The binder covers a surface where hydrophobic and polar side chains on a helix lie beside loops bearing aspartates, prolines and aromatic rings. The target is a methylated-DNA-[protein]-cysteine S-methyltransferase DNA binding domain-containing protein from Candidatus Saccharibacteria, and the binder is a 125-residue nanobody with binding loops CDR1, CDR2 and CDR3.

Target sequence: MSPKASFRQRIEELMAQVPAGEVATYGDLAGLAGQANASRIVGGIAHFGDPDLPWHRLVNRFGGLASGFHGGREAQAQLLEAEGVHCTNHIVDNFEALRWRPGQLSDQERAR

Starting nanobody: QVQLQESGGGLVQAGGSLRLSCTTSGFAFGFLRGSWFRQAPGEEREFVGAISVAGRYTDYADSVKGRFTISRDNAKNTFYLQMNSLKTEDTAVYYCAATPPGGRRYNIAGAWAYWGQGTQVTVSS

Computed backbone of the complex, before any changes:
């Protein structure tokens, strides 16, 4: 049997799949990684995680930016704005339309 | 908004060296990937090299591998391109670019959100 990836490894693999112009919630990643009630742990993984992953695309269930993001909500907003994701009062505009759907990511990313 | 400003371009003899700098303004530098592209007259913009947010990963166009080194100094909000063993075919306008992490494509201009104005490098024989 193949080795089972750790929860942290699964979260990082999922975070790597969220494309520019989309966002995911802490709960979205926790549920996809098999522990739907682990959203707080995902926040910790993001805070101390690999800086080469797009943690700026991770938002709360209301589309709200994270006060604990390195550089604060302003840094997170700037990174999202660079990708065409607009924010008002540190909440992602049109959040539900920009919410990542993993099947669509698979379809979009095959040409990379 | 993030703004990029290149410096260090100029005239250099073939076989010589130059170091380009790209200083960013704005508060997000430490969260941006960096790259250099170049454009000779009548040519399309060509990928030169890229560096990851943490600086752990670099990649280069085949034409510059072993001669050029990309680096970053997050304390100075600056990307660098050290160019050694310069050739006349390295003559171009060099552009710094930056973008948030999480894209897989880095060797095409469309993958980069922010661009500098360019600095001229001229290599004389």
């Amino acid at each position: 049997m193949s080795p089972k990836a750790s929860f942290r490894q699964r979260i990082e693999e999922l975070m790597a799949q969220v494309p520019a112009g989309e966002v995911a919630t802490y709960g979205d990643l926790a549920g996809l990684a098999g522990q739907a009630n682990a959203s707080r742990i995902v926040g910790g993984i993001a805070h101390f995680g690999d800086p080469d992953l797009p943690w700026h695309r991770l938002v709360n269930r209301f589309g709200g930016l994270a006060s604990g993001f390195h550089g604060g909500r302003e840094a997170q907003a700037q990174l999202l704005e660079a990708e065409g994701v607009h924010c008002t009062n540190h909440i992602v505009d049109n959040f539900e339309a920009l919410r990542w759907r993993p099947g669509q990511l698979s379809d979009q990313e095959r040409a990379r | 908004q993030v703004q990029l400003q290149e410096s260090g371009g100029g005239l250099v003899q073939a076989g010589g060296s130059l170091r380009l700098s790209c200083t960013t303004s704005g508060f997000a530098f430490g969260f941006l990937r960096g790259s250099w592209f170049r454009q000779a007259p009548g040519e399309e913009r060509e990928f030169v090299g890229a560096i990851s947010v943490a600086g752990r990963y670099t990649d280069y166009a085949d034409s510059v591998k072993g001669r050029f080194t990309i680096s970053r100094d997050n304390a100075k909000n600056t990307f660098y391109l050290q160019m050694n063993s310069l050739k006349t075919e390295d003559t171009a306008v060099y552009y710094c670019a930056a973008t948030p992490p999480g894209g897989r494509r880095y060797n095409i201009a469309g993958a980069w959100a922010y661009w500098g104005q360019g600095t001229q490098v001229t290599v004389s024989s």

Numbering is sequential along each chain and follows no antibody scheme. All structures here are computer predictions, and each outcome is calculated from the modelled interface rather than measured. Each variant is built on and compared with the incumbent, the best design so far.

What does G102L + R105Q do to the starting design? Computed binding goes down sharply. In CDR3, Gly102 originally makes a backbone hydrogen bond to target Arg57, while Arg105 has no stable partner. The variant cannot be placed reliably on the target, so its contacts are unknown.

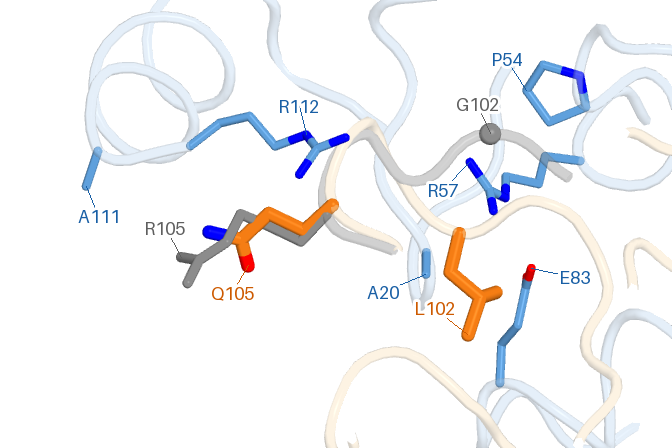
G102L + R105Q laid onto the earlier pose near target Ala20, Pro54, Arg57 and Glu83, with old side chains gray, new ones orange and target residues blue. Here and below, any dashes link polar atoms that lie close in one sampled model; only those that persist from model to model count as bonds in the text.

How does G102W + A113V fare? It sends computed binding far down. Both swaps enlarge small CDR3 residues: Gly102, bonded to target Arg57, and Ala113, resting on target Ala82. Crowding is plausible, but there is no dependable structure to show it.

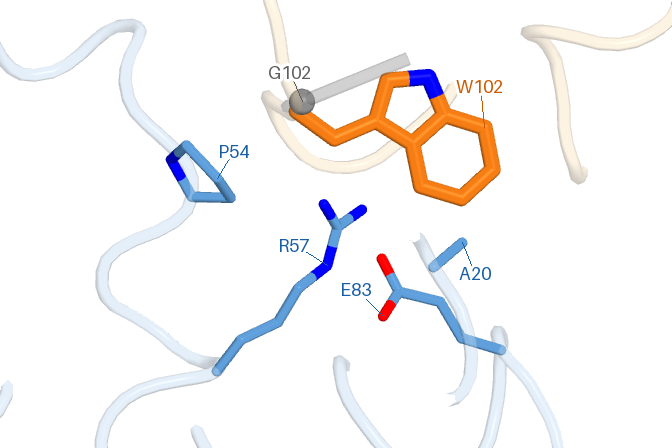
G102W beside target Ala20, Pro54, Arg57 and Glu83.

What follows from A111I? Computed binding goes up, and this variant becomes the incumbent. The CDR3 alanine has no lasting contact, and isoleucine only grazes target Arg112, while binder Ala28 and Leu32 lose their packing on target Leu79. These contacts do not explain the gain.

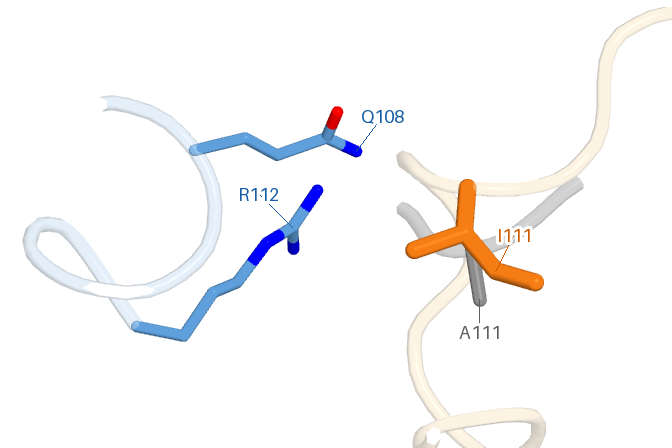
A111I with target Gln108 and Arg112.

Which way does A54S + G102A move computed binding? Down, by a wide margin. The incumbent has backbone hydrogen bonds from CDR2 Ala54 to target Asp52 and from Gly102 to target Arg57, whereas the variant's placement is uncertain. Glycine allows backbone shapes that even alanine resists, which may matter, though the swaps are not separated.

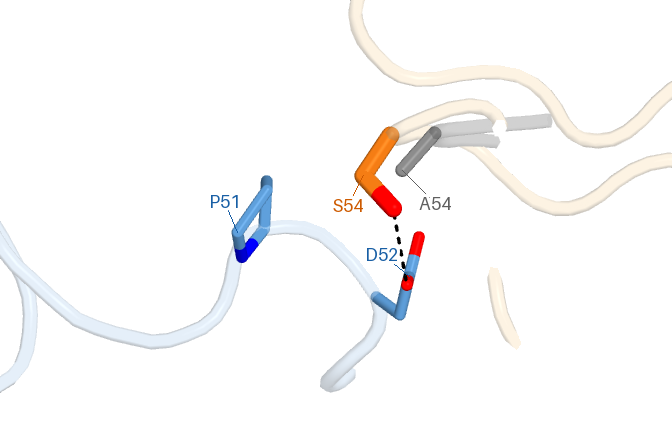
A54S next to target Pro51 and Asp52.

What happens with F31L + W112Y? Computed binding rises, and both swaps join A111I in the incumbent. In CDR1, leucine meets target Phe69, His70 and Leu79 just as phenylalanine does, and neither aromatic residue at CDR3 position 112 steadily touches the target. Binder Ser52 gains a hydrogen bond to target Asp52, suggesting a subtle resettling that cannot be assigned to either swap.

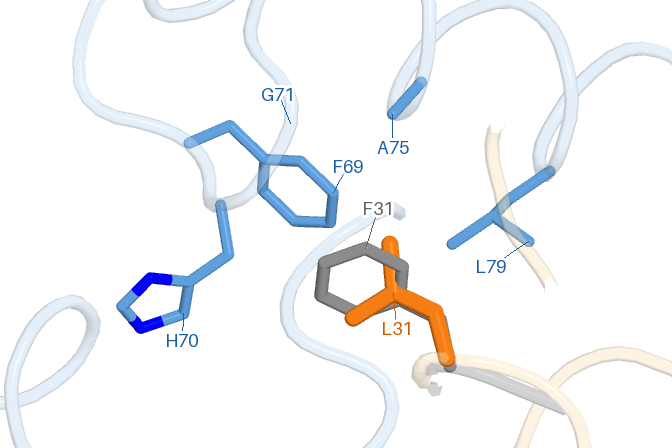
F31L among target Phe69, His70, Gly71, Ala75 and Leu79.

How does F27L + P101V compare? It brings a steep fall in computed binding. CDR1 Phe27 lies against target Gln78, but leucine only brushes that residue and Glu74. At CDR3 position 101, valine keeps proline's contacts with target Asp52 and Leu53 and the backbone bond to Arg57, but loses His56. Either loss of packing could contribute.

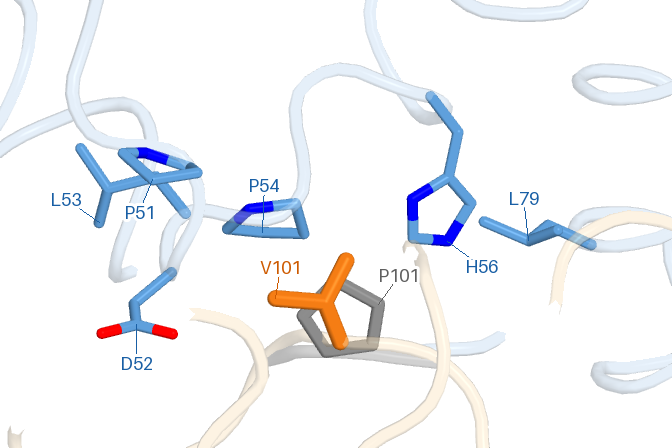
P101V with target Asp52, Leu53, Pro54 and His56.

What comes of G26Y + F27L? Computed binding holds about level, so the incumbent stays. In CDR1, Gly26 hardly reaches target Gln78, whereas tyrosine packs against it and forms a hydrogen bond. Leu27 gives up phenylalanine's contact with that glutamine, and binder Ser52 loses its bond to target Asp52, so gains and losses may cancel.

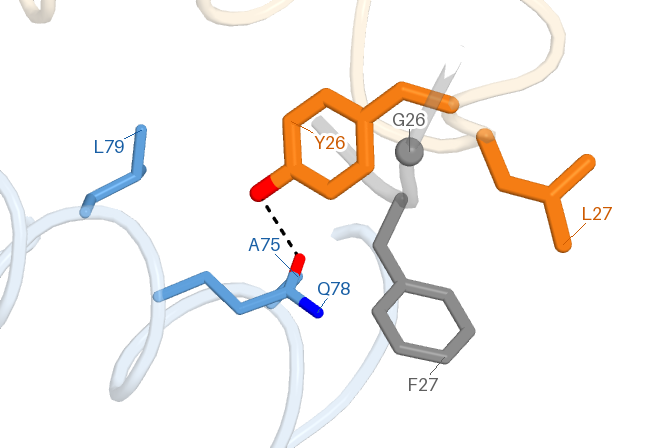
G26Y + F27L beside target Ala75, Gln78 and Leu79.

What is the effect of G102Q? Computed binding drops heavily. In this incumbent, Gly102 only skims target Asp52, Pro54 and Arg57, yet replacing it alone leaves no trustworthy bound arrangement. Its value probably lies in its small size or backbone freedom.

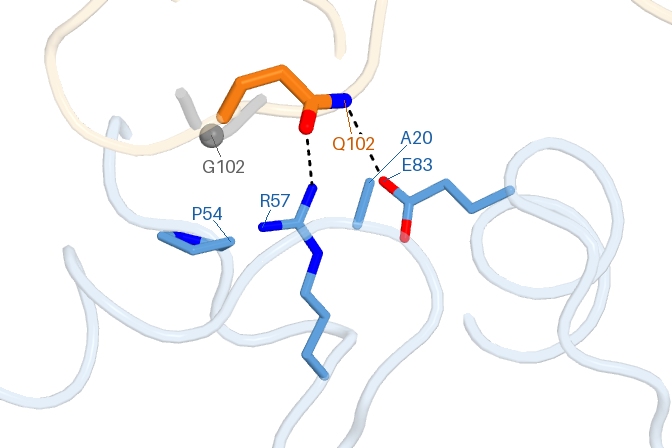
G102Q near target Ala20, Pro54, Arg57 and Glu83.

Where does P100V + G102R take computed binding? Far below the incumbent's. CDR3 Pro100 nestles against target His56, Leu79, Ala82 and Glu83, and the variant's contacts cannot be resolved. Losing Gly102 could be enough to explain the fall, so valine's own effect is unknown.

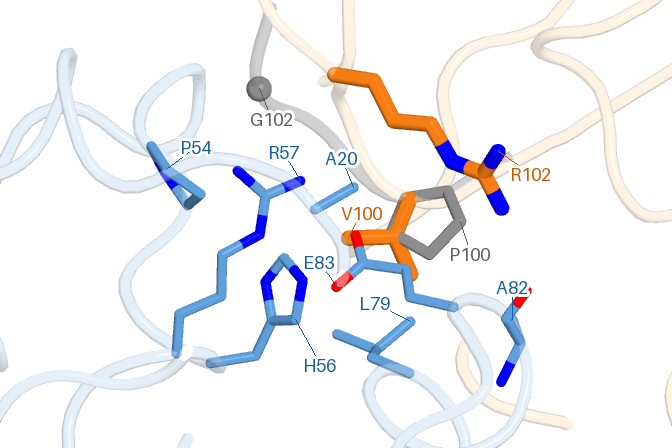
P100V + G102R laid onto the earlier pose, with target His56, Arg57, Leu79, Ala82 and Glu83.

What about V53Y + P100F? Computed binding goes down a long way. CDR2 Val53 touches target Pro51 and bonds through its backbone to Asp52, while binder Pro100 sits against the helix carrying target Leu79. Aromatic rings may be too bulky at either site, but the predicted complex is too uncertain to tell.

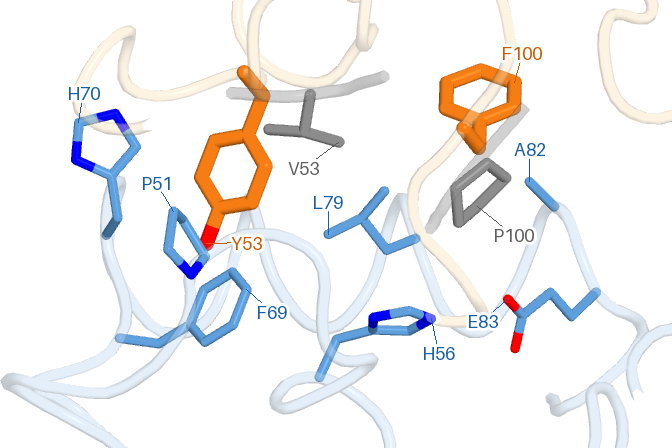
V53Y + P100F with target Pro51, His56, Leu79, Ala82 and Glu83.

How does the design respond to S52Y + R56K? Its computed binding goes down. In CDR2, tyrosine trades serine's hydrogen bond to target Asp52 for packing, and lysine loses arginine's salt bridges to target Asp50 and Asp52. Binder Arg33 gains a salt bridge to that same Asp52 and Val53 packs against it, but binder Pro101 leaves target Leu53 and Ala113 leaves target Ala82. Keeping the positive charge apparently does not ensure the contacts made by arginine's broad tip.

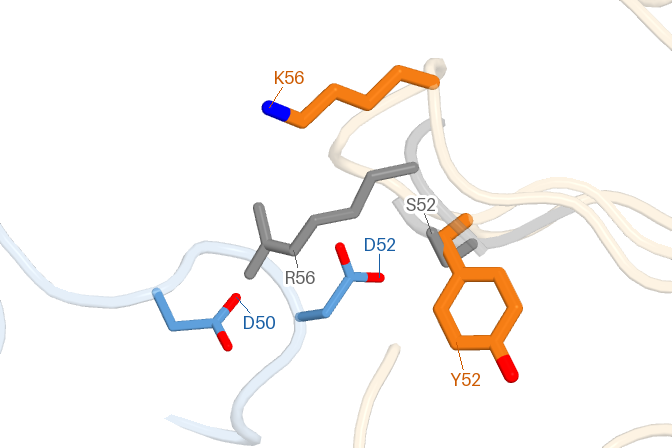
S52Y + R56K beside target Asp50 and Asp52.

What does A28G + P101S produce? A large decline in computed binding. CDR1 Ala28 only lightly meets target Gln78 and Leu79, whereas binder Pro101 fits against target Asp52, Leu53 and His56. Both swaps add backbone flexibility, which may be why no convincing complex emerges.

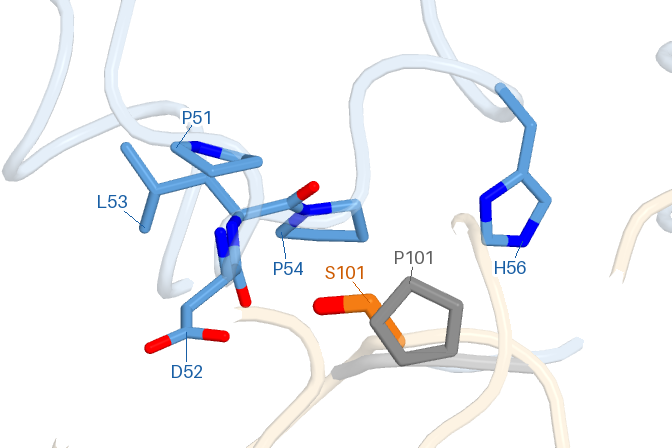
P101S near target Asp52, Leu53, Pro54 and His56.

How does P100T + P101T turn out? Computed binding falls steeply. These CDR3 prolines span the target's Asp52 loop and Leu79 helix, and with threonines the binder's position is unsettled. Threonine lacks the ring that restrains proline's backbone, so the loop may lose its shape.

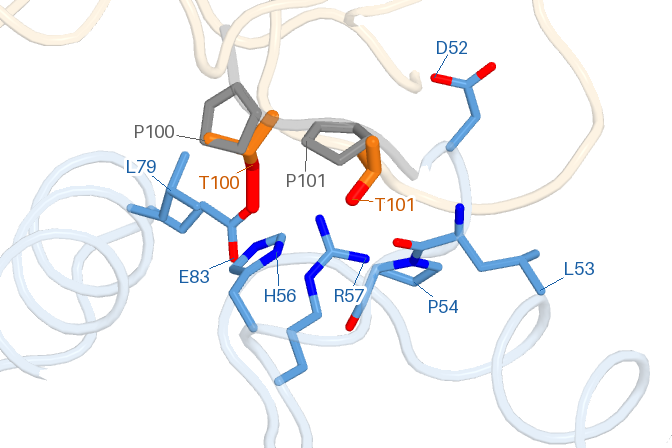
P100T + P101T with target Asp52, Leu53, His56, Arg57 and Leu79.

What does P101I do? It takes computed binding sharply down. Proline's packing on target Asp52, Leu53 and His56 and its backbone bond to Arg57 give way to an unreliable placement. Since this swap stands alone, hydrophobicity seems no substitute for proline's shape.

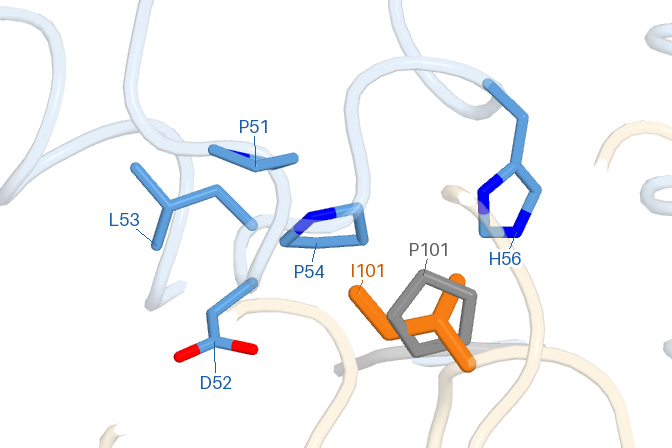
P101I beside target Pro51, Asp52, Leu53 and His56.

What is the result of L31W + A54H? Computed binding ends up much lower. Tryptophan keeps leucine's contacts with target Phe69, His70 and Leu79, reaches Pro51 and bonds to the His70 backbone. Histidine packs against target Pro51 and Asp52 and hydrogen-bonds to the latter, as alanine's backbone does. Binder Tyr114 gains a bond to the target Gln78 backbone, while binder Ser52 loses its bond to target Asp52. The mostly richer contacts leave the fall unexplained.

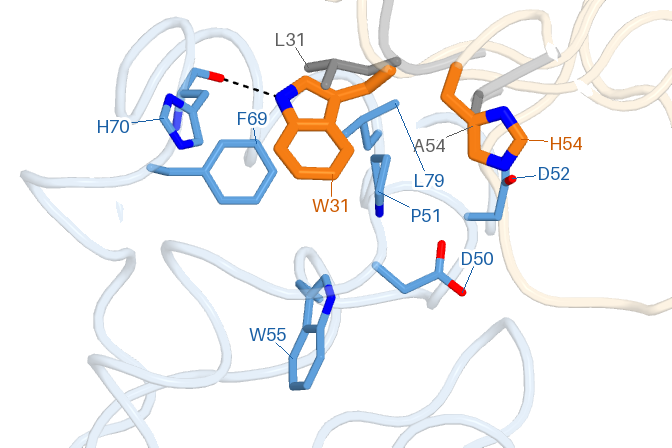
L31W + A54H among target Pro51, Asp52, Phe69, His70 and Leu79.

How does P101T + A113L perform? Computed binding is down by a large amount. The swaps replace the CDR3 proline lying against target Leu53 and His56 and enlarge the alanine facing target Ala82. No new contacts can be trusted, but the result fits the other replacements of Pro101.

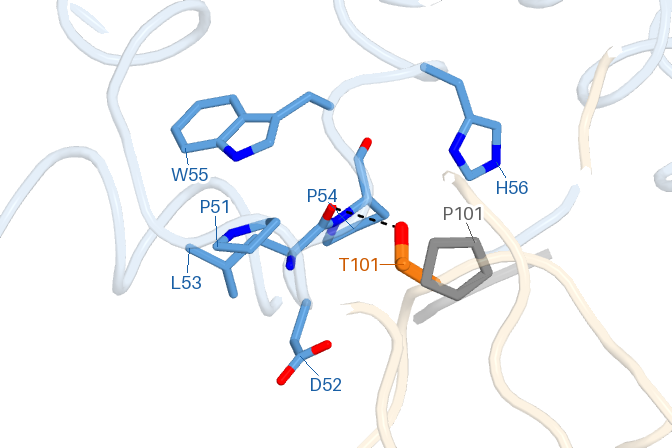
P101T with target Asp52, Leu53, Trp55 and His56.

What happens with A28L + G103Y? Computed binding goes up, and both swaps are carried forward. Where CDR1 Ala28 only grazes the helix, leucine packs against target Ala75, Gln78 and Leu79. CDR3 Gly103 has no steady partner, but tyrosine reaches target Ala20. Binder Gly102 regains its backbone bond to target Arg57, while Ser52 loses its bond to target Asp52. Added packing may explain the gain, though neither swap is tested alone.

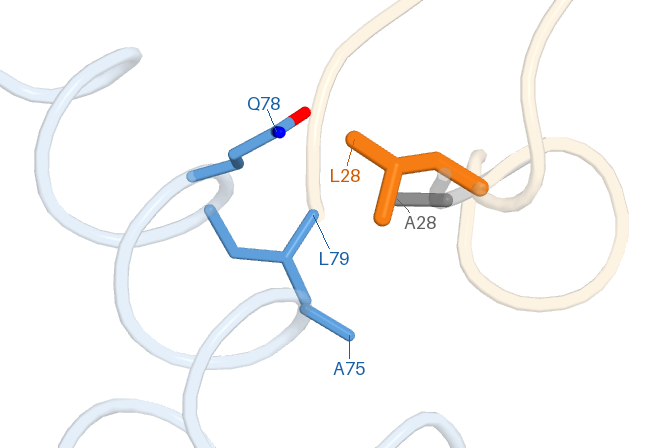
A28L beside target Ala75, Gln78 and Leu79.

The best design overall carries A28L + F31L + G103Y + A111I + W112Y. Its computed binding is far above that of the start, and its interface is predicted with confidence.

Final nanobody: QVQLQESGGGLVQAGGSLRLSCTTSGFLFGLLRGSWFRQAPGEEREFVGAISVAGRYTDYADSVKGRFTISRDNAKNTFYLQMNSLKTEDTAVYYCAATPPGYRRYNIAGIYAYWGQGTQVTVSS

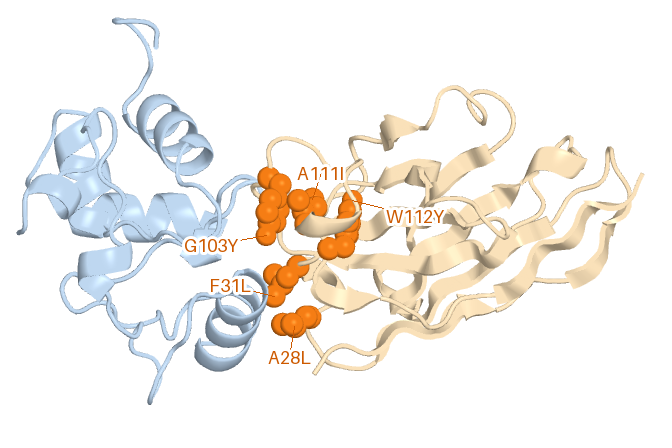
The whole final complex, with the target pale blue, the binder pale orange and side chains that differ from the start as orange spheres.

Against this target, the predictions favor keeping Pro100, Pro101 and Gly102 in CDR3. In the final model, Pro100 packs against target Leu79, Ala82 and Glu83, Pro101 meets target Asp52, Leu53 and His56, and the backbones of Pro101 and Gly102 bond to target Arg57. Every variant that alters this stretch lowers computed binding greatly, although Pro100 is never changed alone.

Around that core, the favored design sets hydrophobic side chains against the target helix: Phe27, Leu28 and Leu31 from CDR1, with Ala113 and Tyr114 from CDR3 on target Ala82. Aromatic Tyr103 extends the contact to target Ala20, and compact Val53 meets target Pro51 while its backbone bonds to Asp52. Binder Arg56 is reasonable to retain, though its salt bridges are not among the final model's contacts. The predictions argue against any side chain at binder position 102, replacement of the core prolines, and the pairs S52Y + R56K and L31W + A54H, even when a swap looks conservative or adds contacts.